User: The target is an M15 family metallopeptidase from Betaproteobacteria, possibly just one domain: MAARELRRQRPGFQLRVFDALRPGRVQRVLWDIVKDTPQRIYVADPARGSIHSFGMAVDLSVEDDGGRELNMGTGFDDFTELAQPQRESELQRTGRLSEAQLANRLLLRHCMSQAGFSGIATEWWHFEAADRDWVRAHMLLIE

The starting minibinder is: SKSKIFQFAFLKFAKTMLTSGNREELRRRLDRIERYVERNRKDFDEKEYAVMKRVIDFFKDLL

This is the structural model for those sequences.
């Protein structure tokens, strides 16, 4: 449904997946880098497991009909407040996120919601196929 | 567990997708995963099945 909905809204556009699975050992490396910094809020504690390490989340963007990524206001893995969906109203009001950039994020968010995925408050590119607590209780953490 | 088999098969699919543009190989892997899930339908509760189908269907549409 997601890619089909995108092609319906914007013929020739494509989804571009950056990440779909992150093994637990890679997650531990990321955590060790950030655990004593303010950026730790963007990296899941490996003891609980990142939802990517269960195979139930995707990080992605949209490419136009020329194969160019749409302008989302930031790149993938930008861990500043500019990348945060929860901040979008203020960022637009203050001119730090343009109307066009927000519209591009909303297109992605719409397409993913049609596929039953949910976004999160802190990363515009991140979407999850099921509730995190359920995933951790039912699925294997891939090491 | 049957969920573990799905997750390991999906791991291989995801690695291939991130390192290769061979759509036909990706479709074959995904078809194999889907057939496994359907063949073993009774071994999954409704939510497990729905979540697995959601992930499978997302990538089928992508390819």
């Amino acid at each position: 449904m997601a890619a089909r909905e995108l092609r319906r809204q914007r013929p020739g556009f494509q989804l571009r997946v950056f990440d779909a699975l992150r093994p637990g050992r890679v997650q531990r490396v990321l955590w060790d880098i950030v655990k004593d910094t303010p950026q730790r809020i963007y990296v899941a504690d490996p003891a609980r497991g990142s939802i990517h390490s269960f195979g139930m989340a995707v990080d992605l963007s949209v490419e136009d009909d020329g194969g160019r990524e749409l302008n989302m206001g930031t790149g993938f893995d930008d861990f500043t407040e500019l990348a945060q969906p929860q901040r979008e109203s203020e960022l637009q009001r203050t001119g730090r996120l343009s109307e066009a950039q927000l519209a591009n994020r909303l297109l992605l968010r719409h397409c993913m919601s049609q596929a039953g995925f949910s976004g999160i408050a802190t990363e515009w590119w991140h979407f999850e196929a099921a509730d995190r607590d359920w995933v951790r209780a039912h699925m294997l953490l891939i090491e | 567990s049957k969920s573990k088999i799905f997750q390991f098969a999906f791991l291989k699919f995801a690695k291939t997708m991130l390192t290769s543009g061979n759509r036909e190989e990706l479709r074959r892997r995904l078809d194999r995963i889907e057939r496994y899930v359907e063949r073993n339908r009774k071994d999954f509760d409704e939510k497990e099945y729905a979540v697995m189908k959601r992930v499978i269907d997302f990538f089928k549409d992508l390819l």

Where do they meet?

Reply: Binder helices 1 and 3 lie across a largely hydrophobic site that includes the target's N-terminal helix, strand residues such as Leu15 and Val58, and the stretch from Trp134 to Ile142. All structures and binding effects here are inferred by computation, not observed. Each step is compared with the working design, the best so far.

User: With leucine in place of binder Phe10, tyrosine in place of Asp61 and alanine in place of Leu62, is it a weaker or stronger partner?

Reply: Weaker, the prediction suggests, and no reliable pose emerges. Phe10 lay against target Gly55 and Leu62 against target Leu15, while Asp61 formed a salt bridge with target Arg4. Losing that charge or the hydrophobic bulk could be responsible. The starting design stays.

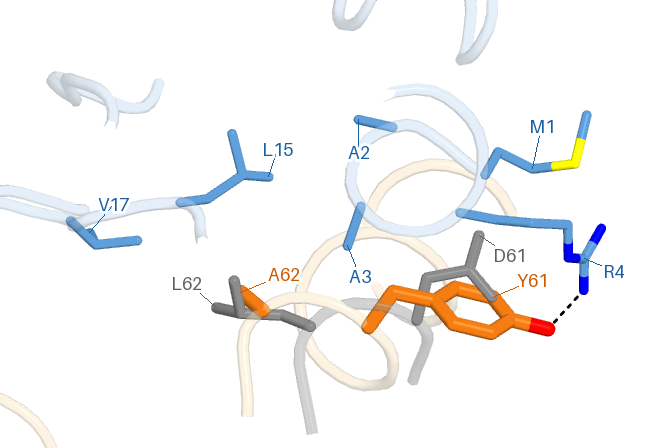
Tyrosine at 61 and alanine at 62 near target Met1, Arg4 and Leu15, with old side chains gray, new ones orange and target residues blue. The close-ups each come from a single predicted structure, whose polar contacts are dashed; the text goes by what most predictions agree on, which may be fewer bonds.

User: Is glutamine in place of Leu18 likely to hurt?

Reply: No, it is predicted to help, and this becomes the working design. Both side chains only graze the target around Ala20, so a polar residue may suit this rim of the interface. Binder Lys47 also gains a salt bridge with target Asp131, though the link is unclear.

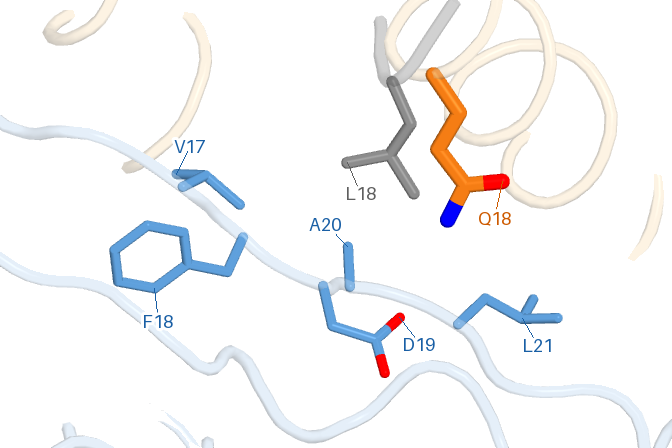
Glutamine at 18 beside target Asp19, Ala20 and Leu21.

User: Verdict on leucine in place of Phe6, threonine in place of Leu11 and asparagine in place of Asp61?

Reply: Very detrimental in the prediction, with no dependable pose, so they are dropped. Phe6 only brushed target Met56, but Leu11 packed against target Leu21, and threonine is smaller and more polar. Asparagine also lacks the charge to pair with target Arg4.

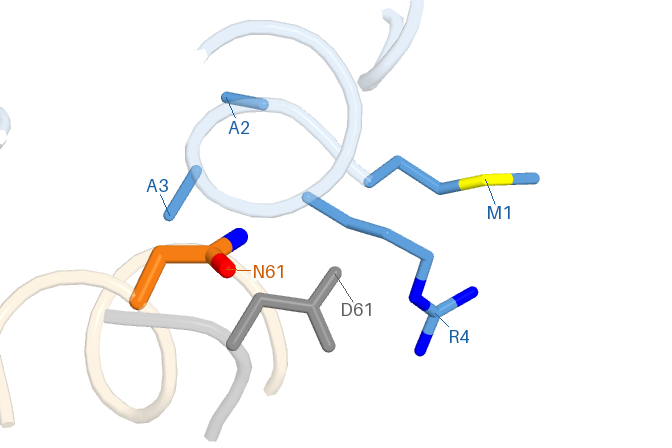
Asparagine at 61, overlaid on the earlier pose, near target Met1 and Arg4.

User: Is it true that tyrosine in place of Glu48, lysine in place of Arg54 and asparagine in place of Phe58 leave binding unaffected?

Reply: No, predicted binding drops sharply and the pose becomes uncertain, so the working design stands. Glu48 rested on target Trp134, and Arg54 hydrogen-bonded to the target backbone at Gly116 and Ala129. Phe58 filled a pocket lined by target Leu15, Val58, Leu60, Met112 and Phe117, probably a poor home for a small amide.

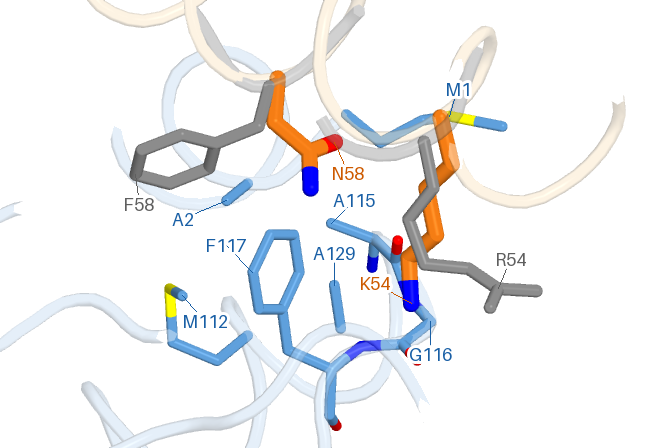
Asparagine at 58 and lysine at 54, overlaid on the earlier pose, near target Met112, Phe117 and Ala129.

User: Weaker or stronger with tyrosine in place of Phe8, lysine in place of Arg54 and tyrosine in place of Phe59?

Reply: Apparently neither, by the prediction, and they are not kept. Tyr8 still packs on target Leu140, while Tyr59 loosens the contact with target Val58. Lys54 preserves arginine's backbone hydrogen bonds, which points suspicion for the previous step toward positions 48 and 58.

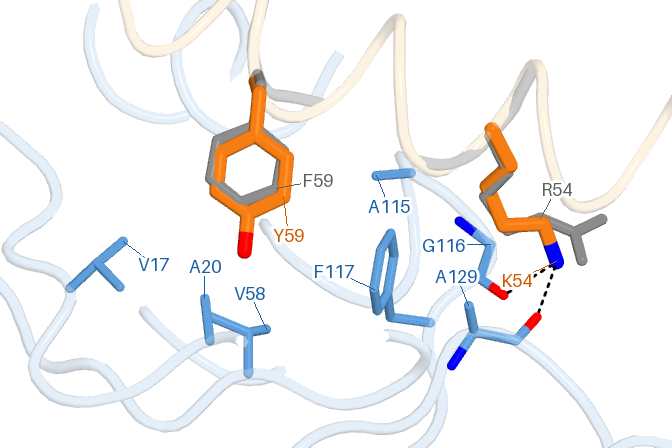
Lysine at 54 and tyrosine at 59 near target Val58, Gly116 and Ala129.

User: Is arginine in place of Gln7 likely to hurt?

Reply: Yes, badly, according to the prediction, which finds no convincing pose. Gln7 hydrogen-bonded to the backbone of target Phe54 and Leu140, and a longer, charged side chain probably cannot fit there. Glutamine stays.

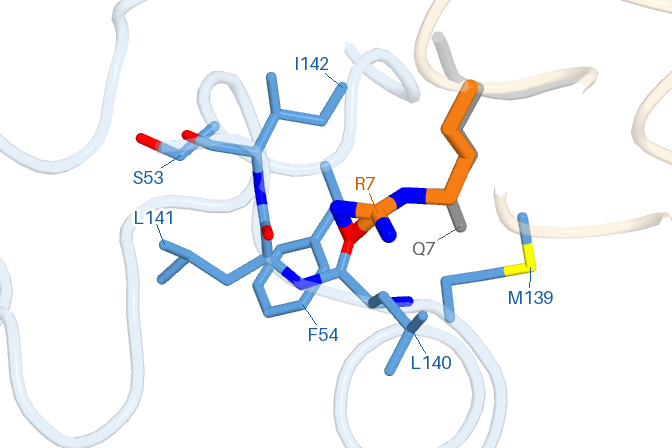
Arginine at 7 near target Phe54, Met139 and Leu140.

User: Verdict on isoleucine in place of Phe8, alanine in place of Phe58 and leucine in place of Phe59?

Reply: Strongly detrimental as modelled, without a settled pose, and not kept. The rings touched target Leu140, the hydrophobic pocket and target Val58, respectively. Alanine would leave that pocket mostly empty, a plausible cause that this step does not isolate.

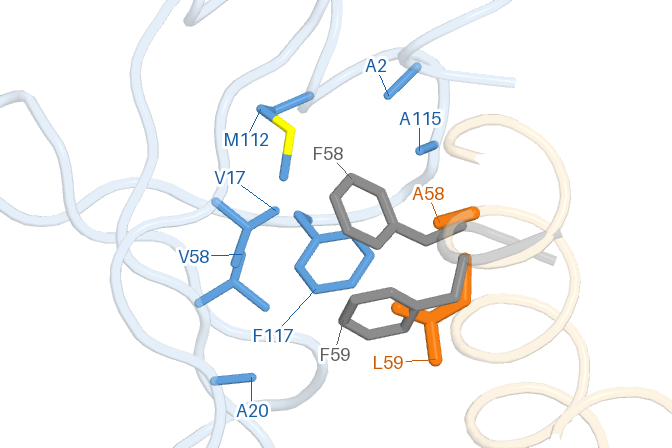
Alanine at 58 and leucine at 59, overlaid on the earlier pose, near target Val58, Met112 and Phe117.

User: Do leucine in place of both Phe8 and Phe10, and tyrosine in place of Asp61, leave binding unaffected?

Reply: No, computed binding falls steeply, again with no trustworthy pose, so they are discarded. The rings against target Leu140 and Gly55 are gone, as is the acid facing target Arg4. Their shares cannot be separated.

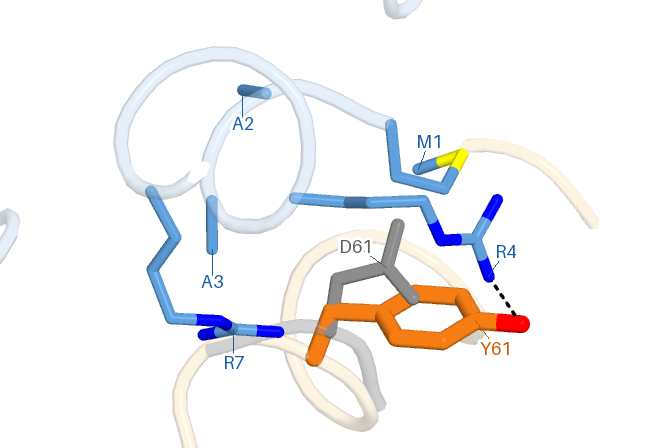
Tyrosine at 61 near target Met1, Arg4 and Arg7.

User: Weaker or stronger with lysine in place of Phe8, glutamine in place of Phe10 and glutamine in place of Glu48?

Reply: Much stronger, the prediction indicates, making this the working design. The pose shifts. Gln10 leaves phenylalanine's spot by target Gly55 and hydrogen-bonds to the backbone of target Phe54 and Leu140, taking over Gln7's role. Lys8 loses steady contact, and Gln48 stays on target Trp134. Binder Phe6 now packs on target Trp134 and Met139, and binder Leu11 on target Leu140. The amide and new packing plausibly explain the gain, though no single substitution can claim it.

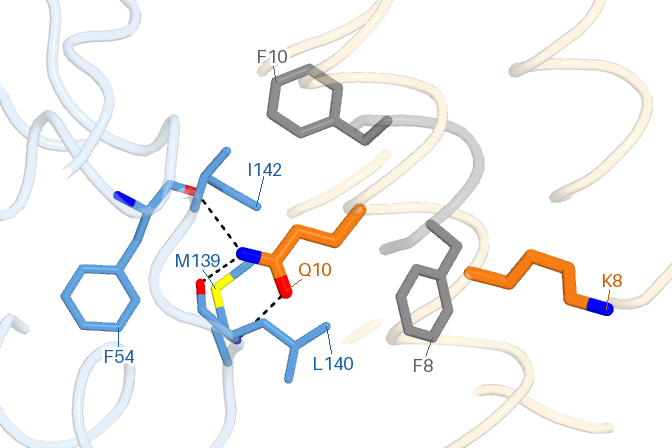
Glutamine at 10 and lysine at 8 near target Phe54 and Leu140, with the old binder overlaid on the new pose.

User: Are leucine in place of Gln7, tryptophan in place of Gln10 and glutamate in place of Asp61 likely to hurt?

Reply: Yes, a large loss is predicted, so none is kept. Leu7 still packs on target Leu140, and Glu61 still bonds to the backbone of target Met1. Trp10, however, gives up glutamine's hydrogen bonds and merely skims target Leu21, while binder Phe6 and Leu11 lose their recent packing. Bulk at 10 probably dislodges helix 1.

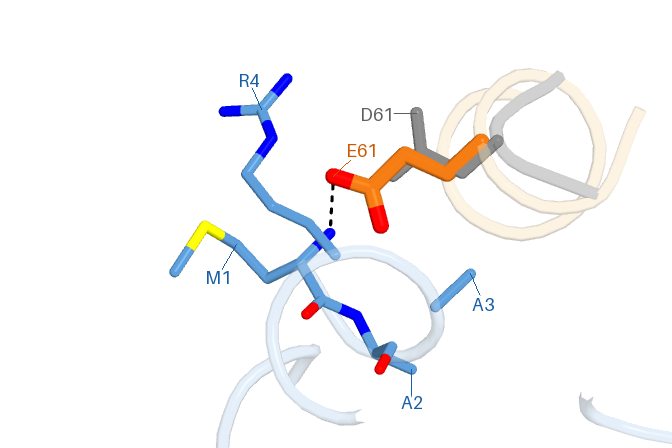
Glutamate at 61 beside target Met1, Ala2 and Arg4.

User: Verdict on tyrosine in place of Phe13?

Reply: Detrimental in the prediction, so phenylalanine stays. Tyrosine actually sits more snugly against target Gly55, so the contacts do not explain the loss.

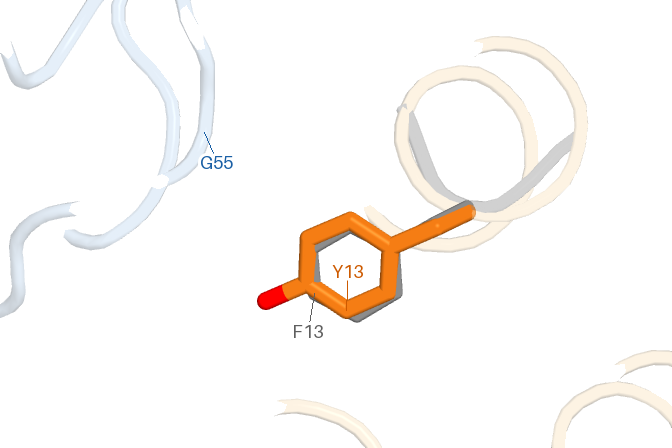
Tyrosine at 13 beside target Gly55.

User: Do lysine in place of Leu26, glutamate in place of Asp45 and glutamate in place of Ala50 leave binding unaffected?

Reply: No, predicted binding rises, and all three enter the working design. These positions, in helix 2, a loop and helix 3, make no lasting target contact before or after, and binder Phe58 even loses touch with target Val17. Any benefit may come through the binder's own fold or surface.

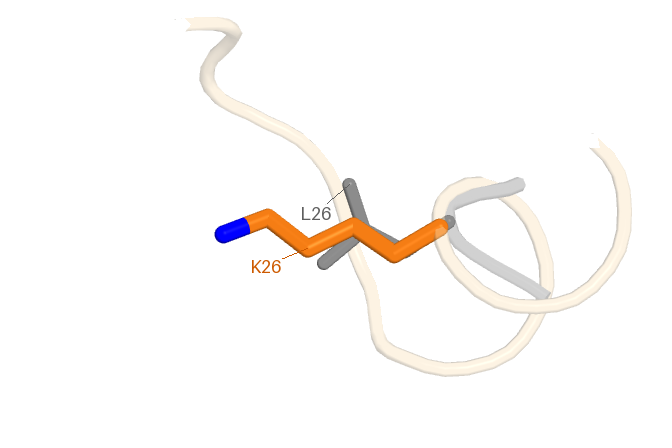
Lysine at 26, with no target residue close enough to draw.

User: Weaker or stronger with glutamate in place of Leu11, and leucine in place of both Phe13 and Phe59?

Reply: Far weaker, as modelled, and not adopted. Leu11 packed on target Leu140, whereas glutamate hardly reaches it and brings charge to a greasy patch. The smaller leucines lose target Gly55 and Ala20, so thinner packing on both helices is the likely cost.

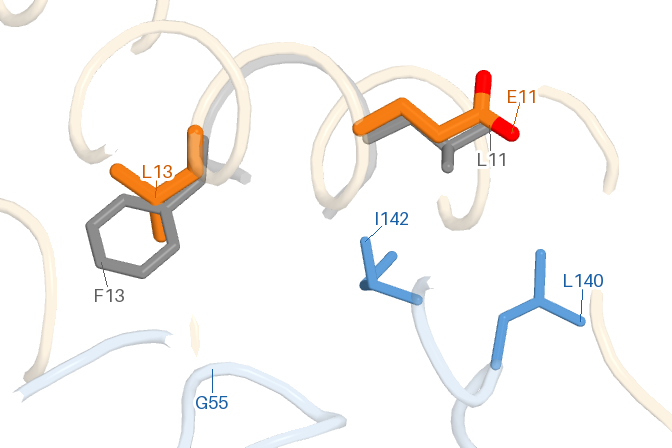
Glutamate at 11 and leucine at 13 near target Gly55, Leu140 and Ile142.

User: Are lysine in place of Glu24, serine in place of Arg35 and phenylalanine in place of Tyr36 likely to hurt?

Reply: No, the predicted interaction stays about the same, and the working design is unchanged. All lie on helix 2, with no steady target contact either way.

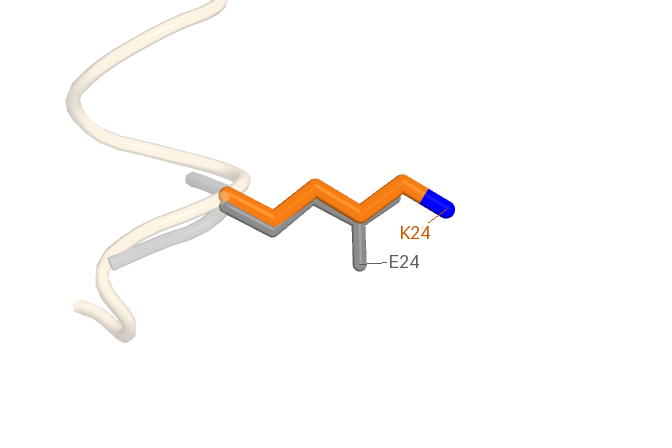
Lysine at 24, with no target residue within drawing range.

User: Verdict on glutamine in place of Ser3?

Reply: Neutral by prediction, and not kept. Serine had no stable contact, while glutamine reaches the backbone of target His138. A hydrogen bond at the edge may do little more than replace one to water.

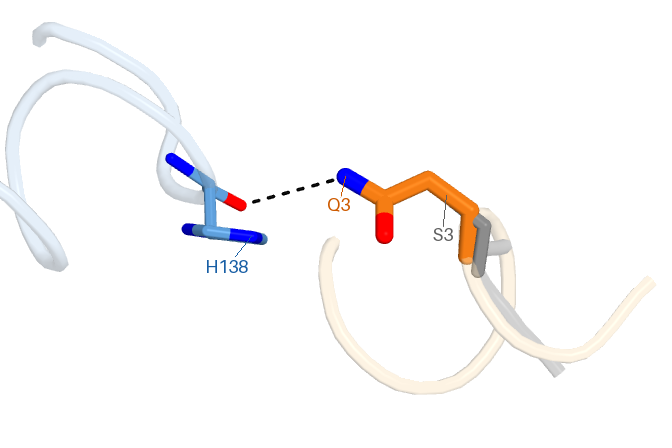
Glutamine at 3 beside target His138.

User: Do asparagine in place of Ser1, tyrosine in place of Phe13 and proline in place of Lys47 leave binding unaffected?

Reply: Yes, essentially, in the prediction, so they are left out. Position 1 stays clear of the target, Tyr13 keeps target Gly55, and Pro47 rests on target Trp134 as lysine did. Tyrosine's earlier penalty may depend on context or be offset here.

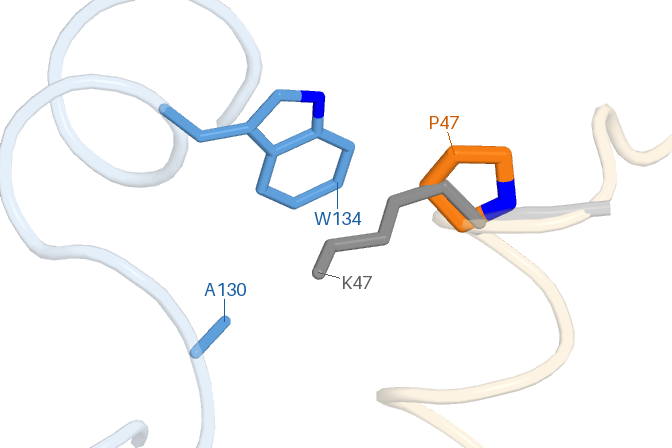
Proline at 47 near target Ala130 and Trp134.

User: Weaker or stronger with aspartate in place of Leu62?

Reply: Apparently neither, as computed, and leucine stays. Its packing on target Leu15 fades to a light touch with aspartate, suggesting that this contact near the binder's end matters little.

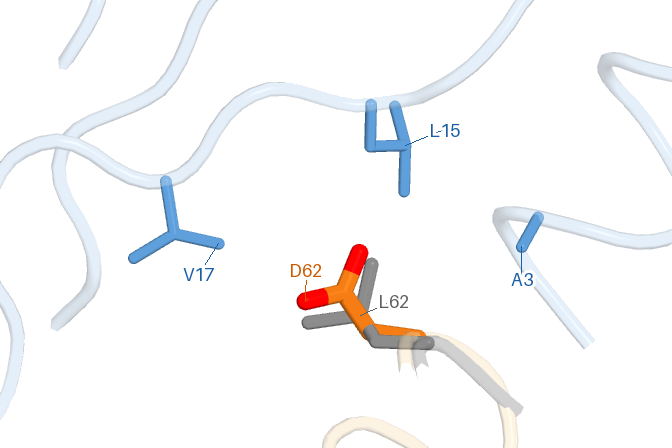
Aspartate at 62 near target Leu15 and Val17.

User: Is lysine in place of Gln10 likely to hurt?

Reply: Yes, the predicted loss is large, so glutamine stays. Lysine still packs on target Met139 and Leu140, but trades the backbone bonds at target Phe54 and Leu140 for bonding to target His138. An amide can both donate and accept hydrogen bonds, whereas lysine only donates, which may explain the mismatch.

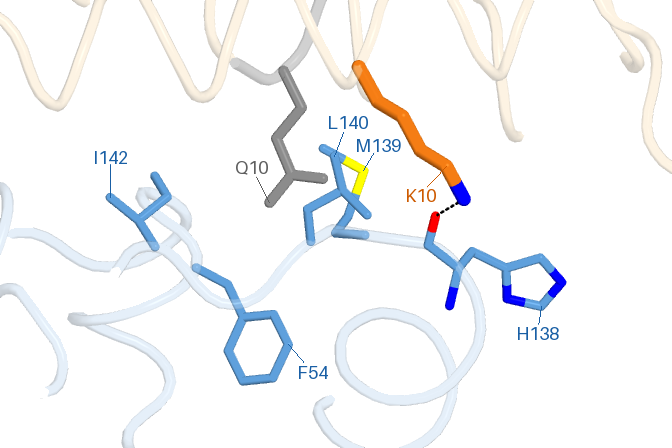
Lysine at 10 near target Phe54, His138 and Leu140.

User: Which design comes out best?

Reply: The working design, carrying Lys8, Gln10, Gln18, Lys26, Glu45, Gln48 and Glu50, is predicted to bind far better than the start, with a confidently modelled interface: SKSKIFQKAQLKFAKTMQTSGNREEKRRRLDRIERYVERNRKDFEEKQYEVMKRVIDFFKDLL

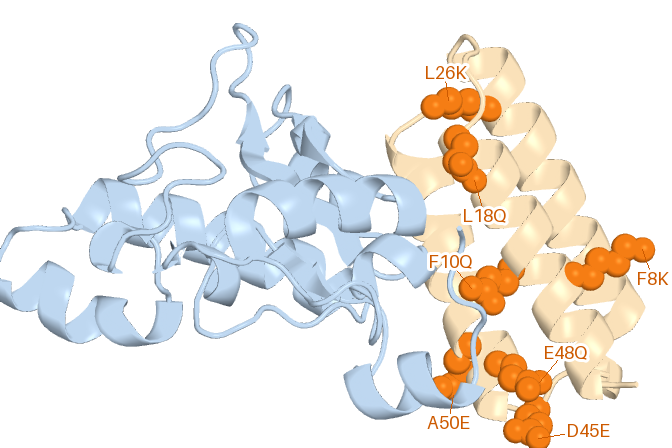
The final complex, with the target pale blue, the binder pale orange and side chains that differ from the start as orange spheres.

User: What does this target want from a binder?

Reply: The predictions favor a glutamine that hydrogen-bonds to the backbone of target Phe54 and Leu140, best supplied from binder position 10. Around it they favor hydrophobic packing, with binder Phe6 on target Trp134 and Met139, and binder Leu11 on target Leu140.

On helix 3, they favor a large hydrophobic residue like Phe58 in the pocket, arginine or lysine at 54 for the backbone of target Gly116 and Ala129, and an acid at 61 near target Arg4, although these positions only changed alongside others. Polar residues suit positions 8 and 18, while 3 and 62 seem tolerant.

They argue against a long, positive side chain replacing the anchoring glutamine and, less directly, against a bulky ring there, charge at 11 or a small residue at 58.